Designing a minibinder for a plasmid pRiA4b ORF-3 family protein

The target is a plasmid pRiA4b ORF-3 family protein from Cyanophyceae.

Target: MAFSFFKVSLAKAWRRIAIPTDLNLDFLSASILDAFDFDSDHLYKFSYKDRFGIKATVFHPYMEESPSTDEICIGDLPLKPGDSMIFHFDFGDDWKFQVLLEQIDPPNAKIKKPKMLESHGRAPKQYSSWDGEW

Starting binder: LTKKYMRFLVRLKVYLIKRAIENGDYEAALKRFKRLVFEALKYGKGINILEDLKEIAEFVKKNIDPDSPEYKKFMKKYKKAVKMIKELEKQ

Folding the sequences together gives this model.
Amino acid sequence: MAFSFFKVSLAKAWRRIAIPTDLNLDFLSASILDAFDFDSDHLYKFSYKDRFGIKATVFHPYMEESPSTDEICIGDLPLKPGDSMIFHFDFGDDWKFQVLLEQIDPPNAKIKKPKMLESHGRAPKQYSSWDGEW
Amino acid sequence: LTKKYMRFLVRLKVYLIKRAIENGDYEAALKRFKRLVFEALKYGKGINILEDLKEIAEFVKKNIDPDSPEYKKFMKKYKKAVKMIKELEKQ
């Protein structure tokens, strides 16, 4: 299976992730959130420009909209290296991760699951230490 | 936030709480439960989650030993959450 390398940015922090292209966008969402130490406890969507420059959106499976992130493989996205997506996480707090596709590599038998390759900067906290206490 | 998206979010959180219980991760389940209630109090005007909380409590009763400290801790928070949500509805 081929691998995609994404540079994912939030505020001044970024992470680089390698992920097999036969995994779906739910796996990419989980990999992004894990890399920033966010709990995957909210609705989300990915948006990008398709080959005609028109906005396309892929929705969290619970949103009852199509297509959903569990139906779209990373390798089926009409993206080339240098293209980016916005990962919108939590429509209340409105976190927007920039997801840059850097490279697509041929199959590597030693890499079978998502992997964080690099980490730069301190990620924002998803919730303040006070938030959610009662 | 729309009422539609809040309803979808509540259903997602209920699913995630149940899954944590099934996996024996009672700390994660309780953390997610507390956040669900907090978010309902903060953004949830017009959305009644009492039925959803009851569903979680019934799941706890089926899946956690009632003599365990985890059960007692969860049910204590559940009872408090119900009182808080009912008070919000009066506003």

Every structure and effect on binding described here comes from computation, not experiment.

How does Leu1Met, in a binder loop resting on target Phe91 and Gly92, alter recognition? Predicted recognition improves, and this design becomes the running best. Methionine only grazes those residues, so the contacts do not explain the gain.

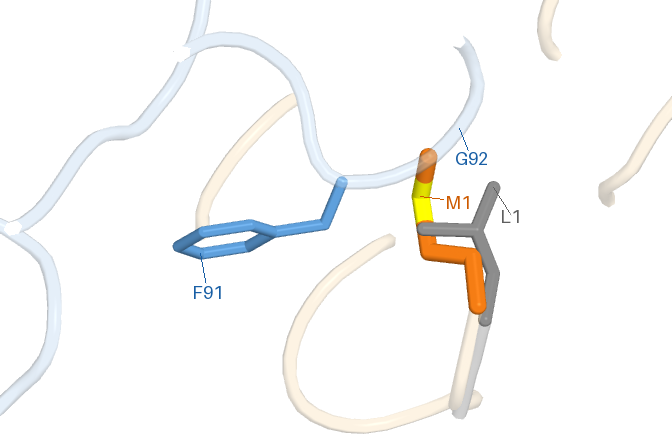
Leu1Met beside target Phe91 and Gly92, with the old side chain gray, the new one orange and target residues blue. In every panel, a dashed line is a polar contact in that particular model; the text follows the consensus of the predictions, so the two can differ.

Is the binder improved by Lys34Gln+Arg35Ile+Lys80Val? Both lysines touch target Trp134, while binder Arg35 meets target Tyr127 and hydrogen-bonds to the Asp131 backbone. It appears not; predicted binding worsens sharply. No reliable complex emerges. Losing three positive charges near an acidic surface may hurt, but no single edit can be blamed.

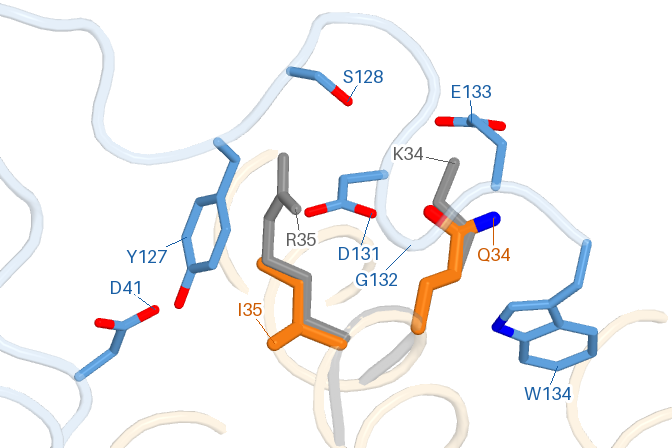
Lys34Gln+Arg35Ile overlaid on the earlier pose, near target Tyr127, Asp131 and Trp134.

Is Tyr5Ile, which replaces a first-helix ring lying against target Met63, worth pursuing? No, it is predicted to bind far worse. Its placement becomes uncertain, perhaps because isoleucine, branched close to the backbone, fits this helical site poorly.

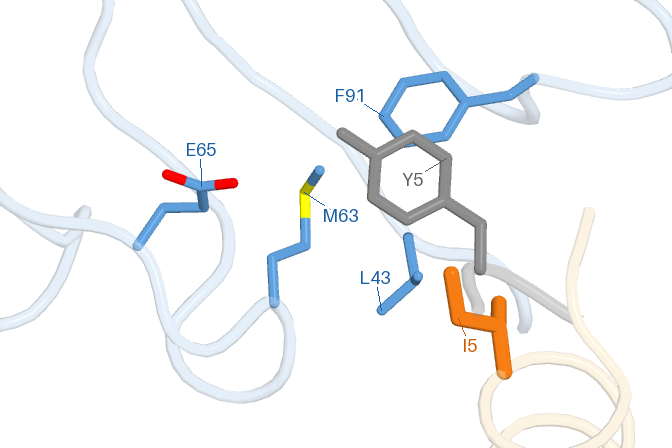
Tyr5Ile near target Leu43, Met63 and Phe91.

Should we expect improvement from Tyr5Met+Leu9Trp+Phe38Thr? On the target, the tyrosine touches Met63, the leucine His42, and the second-helix phenylalanine Asp131 and Gly132. No, expect a decline. Methionine keeps the Met63 contact, tryptophan hydrogen-bonds to target His42 and reaches Leu43, and threonine hydrogen-bonds to target Trp134. These contacts leave the decline unexplained.

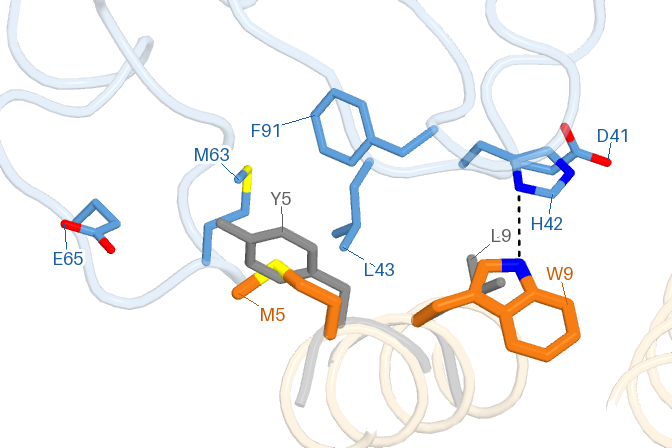
Tyr5Met+Leu9Trp near target His42, Leu43 and Met63.

Which is predicted to bind more tightly, Arg32Tyr+Phe38Tyr+Lys77Phe or the running best? The arginine forms a salt bridge with target Asp39, the phenylalanine meets target Asp131 and Gly132, and the fourth-helix lysine holds target Trp134. Neither; the predictions look equivalent. Binder Tyr32 now touches target Asp41, Tyr38 reaches target Trp130, and both Tyr38 and Phe77 meet Trp134. New salt bridges from binder Lys31 and Arg35 may offset lost hydrogen bonds to Trp134.

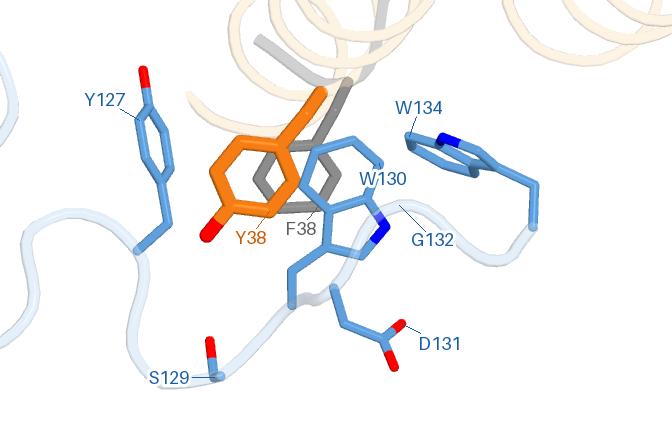
Phe38Tyr near target Trp130, Asp131 and Trp134.

Can you help me understand the effect of Tyr5Gln, which removes the ring beside target Met63? Modelled recognition looks essentially the same. Glutamine settles against target Phe91 instead, suggesting that a flexible, helix-friendly side chain can replace the ring.

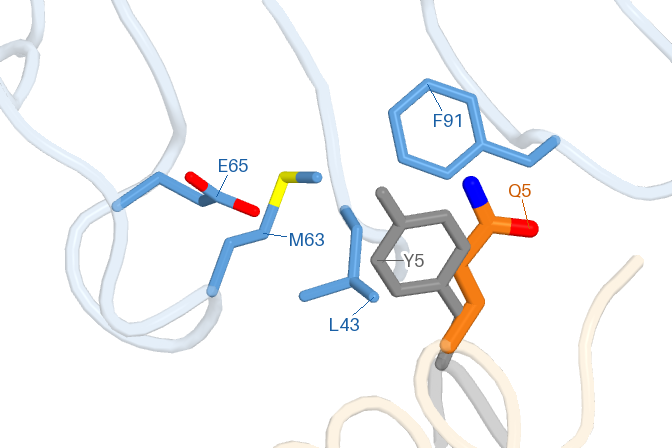
Tyr5Gln near target Met63 and Phe91.

How does Tyr15His, where the first helix leans on target Tyr62, alter recognition? Predicted recognition is about the same. Histidine keeps that contact, and binder Lys13 gains one with target His42. A smaller ring seems sufficient.

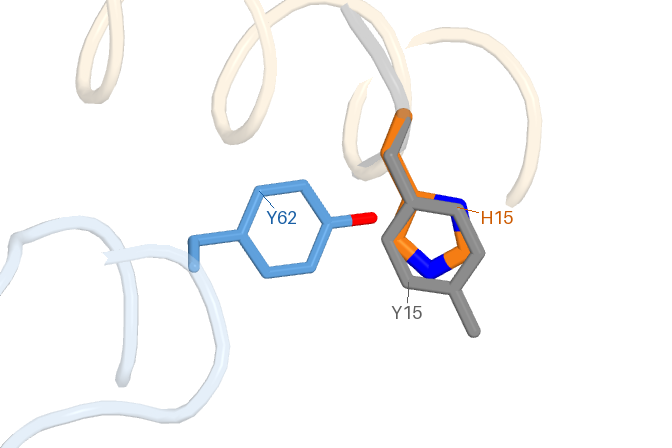
Tyr15His beside target Tyr62.

Is the binder improved by Leu16His+Lys34Asn+Arg35Leu? On the target, the leucine touches Asp41, the lysine Trp134, and the arginine Tyr127 and Asp131. It appears not; computed binding is far worse, with no dependable pose. Both designs that make binder Arg35 hydrophobic fare badly, suggesting its charge or hydrogen bonding matters, though both also change Lys34 and a third residue.

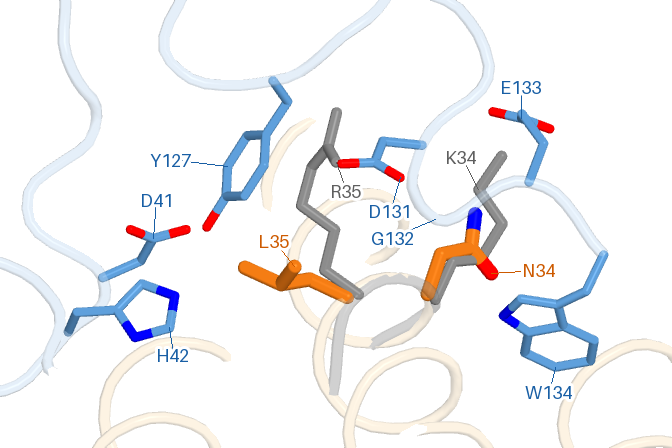
Lys34Asn+Arg35Leu overlaid on the earlier pose, near target Tyr127, Asp131 and Trp134.

Is Phe8Leu worth pursuing, given that this first-helix ring spans target Leu43, Tyr62, Met63 and Glu64? Not for binding, which is predicted to change little. Leucine retains Met63 and Glu64, while binder Arg11 loses contact with Tyr62. The ring's broad reach appears dispensable.

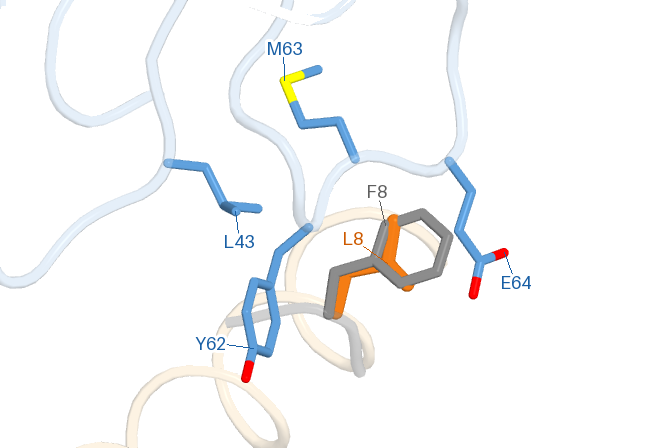
Phe8Leu among target Leu43, Tyr62, Met63 and Glu64.

If we introduce Phe38Arg where the ring meets target Asp131 and Gly132, should the binder improve? No, expect no meaningful change. The new arginine touches Asp131. Binder Arg35 gains salt bridges to target Asp39 and Asp41, while binder Glu39 loses its hydrogen bond to target His42, possibly an even trade.

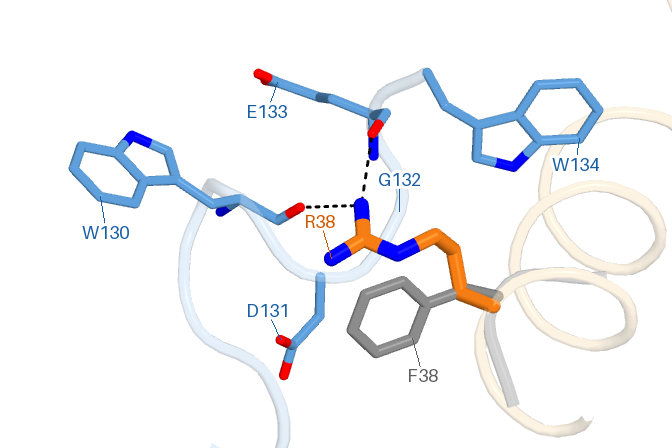
Phe38Arg near target Asp131 and Gly132.

Compare Tyr5Gln+Phe8Ala+Phe38Tyr with the running best: which is expected to bind more tightly? The first two rings cover the target's Met63 patch, and the third meets its Asp131 and Gly132. The edited design has the tighter predicted binding and becomes the running best. Binder Gln5 touches target Phe91, Ala8 touches target Leu43, and Tyr38 has no lasting contact. Binder Met1 settles onto target Gly92, and Arg11 gains a salt bridge to target Glu64 and a hydrogen bond to the Tyr62 backbone. Alanine may make room for that arginine, but it is never tested alone.

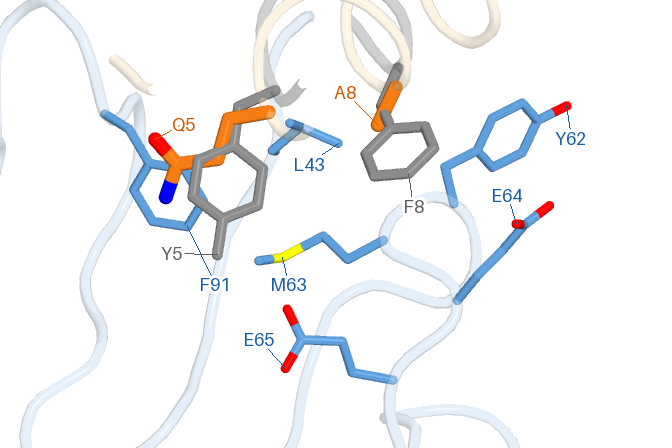
Tyr5Gln+Phe8Ala near target Leu43, Tyr62, Glu64 and Phe91.

What does Leu12Thr do to recognition, at a first-helix site nestled among target His42, Leu43, His60 and Tyr62? Predicted recognition suffers greatly. Threonine reaches only Tyr62, and is probably too short and polar to fill this hollow.

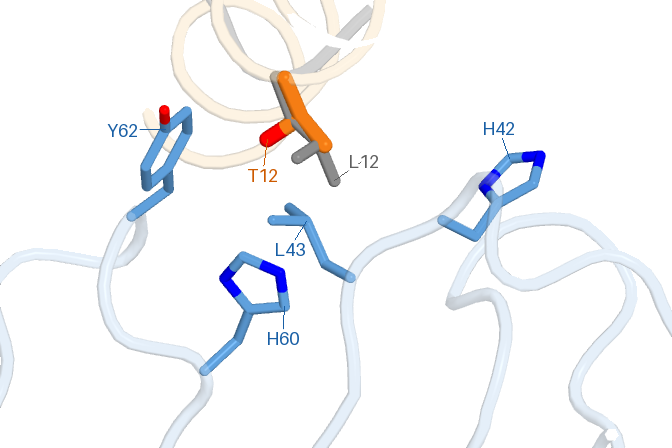
Leu12Thr among target His42, Leu43, His60 and Tyr62.

How does Tyr15Trp, enlarging the ring against target Tyr62, alter recognition? Modelled recognition is essentially unchanged. Tryptophan merely brushes Tyr62, so its extra surface seems to go unused.

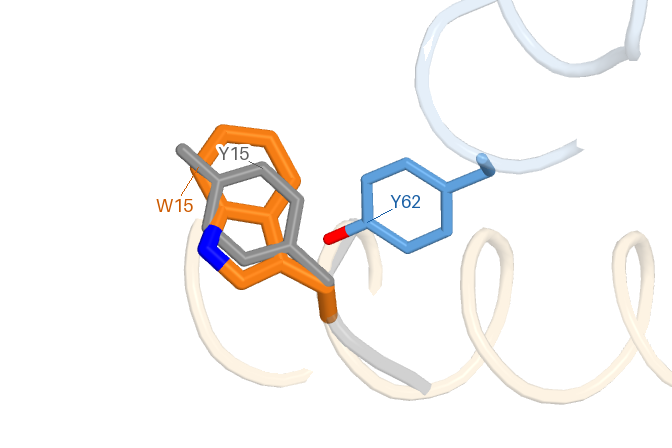
Tyr15Trp beside target Tyr62.

Is the binder improved by Lys34Glu, reversing the charge of a second-helix residue that touches target Trp134 and makes a backbone hydrogen bond to it? It appears not; predicted binding hardly moves. Both contacts survive, presumably because neither requires a positive side chain.

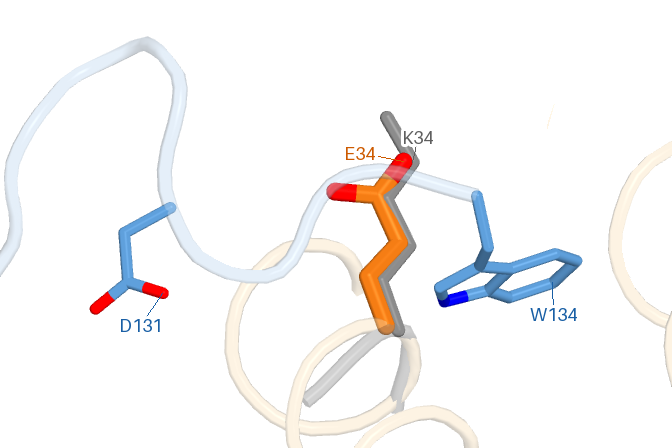
Lys34Glu near target Asp131 and Trp134.

Is Leu9Ser+Arg11Tyr+Leu16Tyr worth pursuing? Along the binder's first helix, Leu9 touches target His42 and Leu43, Arg11 holds target Tyr62 and Glu64, and Leu16 meets target Asp41. No, it is predicted to bind far worse. Serine hydrogen-bonds to Asp41's backbone and His42 but loses Leu43. Binder Tyr11 touches Tyr62 without arginine's hydrogen bond or salt bridge, and Tyr16 shifts to target Ser40. Binder Leu12 also loses Leu43. Lost packing and charge pairing may outweigh the new bonds, though the edits cannot be separated.

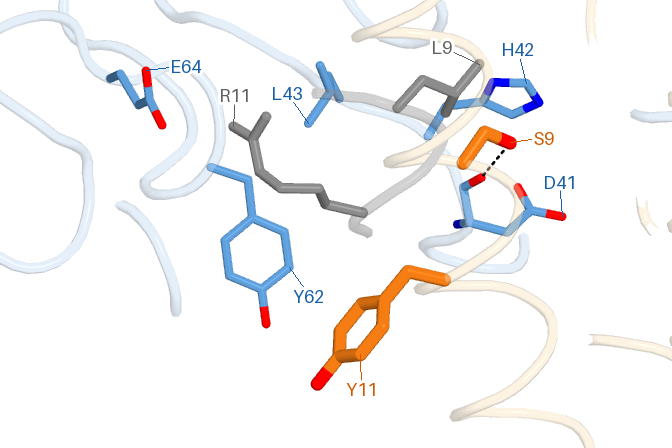
Leu9Ser+Arg11Tyr near target His42, Leu43, Tyr62 and Glu64.

Should we expect improvement from Lys34Arg, where the lysine lies against target Trp134? No, expect no meaningful change. The packing and backbone hydrogen bond persist, and binder Phe33 regains contact with Trp134. This site seems to accept long side chains of either charge.

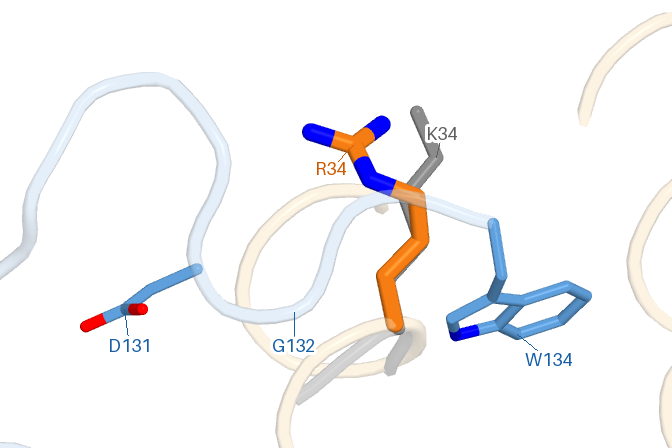
Lys34Arg near target Asp131, Gly132 and Trp134.

The best design overall carries Leu1Met+Tyr5Gln+Phe8Ala+Phe38Tyr. Its complex is confidently modelled, and it is predicted to bind far better than the starting binder.

Final binder: MTKKQMRALVRLKVYLIKRAIENGDYEAALKRFKRLVYEALKYGKGINILEDLKEIAEFVKKNIDPDSPEYKKFMKKYKKAVKMIKELEKQ

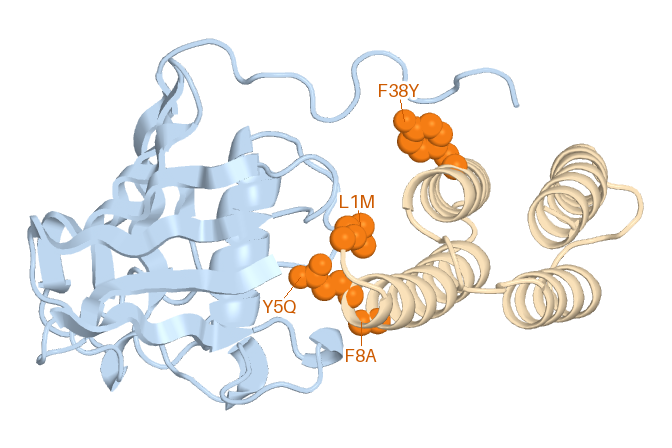
The final complex, with the target pale blue, the binder pale orange and side chains that differ from the start as orange spheres.

The predictions favor a binder whose first helix fits hydrophobic side chains against target His42, Leu43, His60 and Tyr62. Binder Leu12 has the clearest support. Leu9, and Arg11 paired with target Glu64, look valuable on the evidence of combined edits. Methionine is favored at binder position 1, and Gln5, Ala8 and Tyr38 as a set, while position 15 accepts rings of several sizes.

The binder's second and fourth helices surround target Trp134, and binder Arg32 and Arg35 pair with target Asp39 and Asp93. Position 34 tolerates either charge, and position 38 a ring or arginine. The predictions disfavor a small polar residue at 12, isoleucine at 5 and, less certainly, a hydrophobic replacement for Arg35.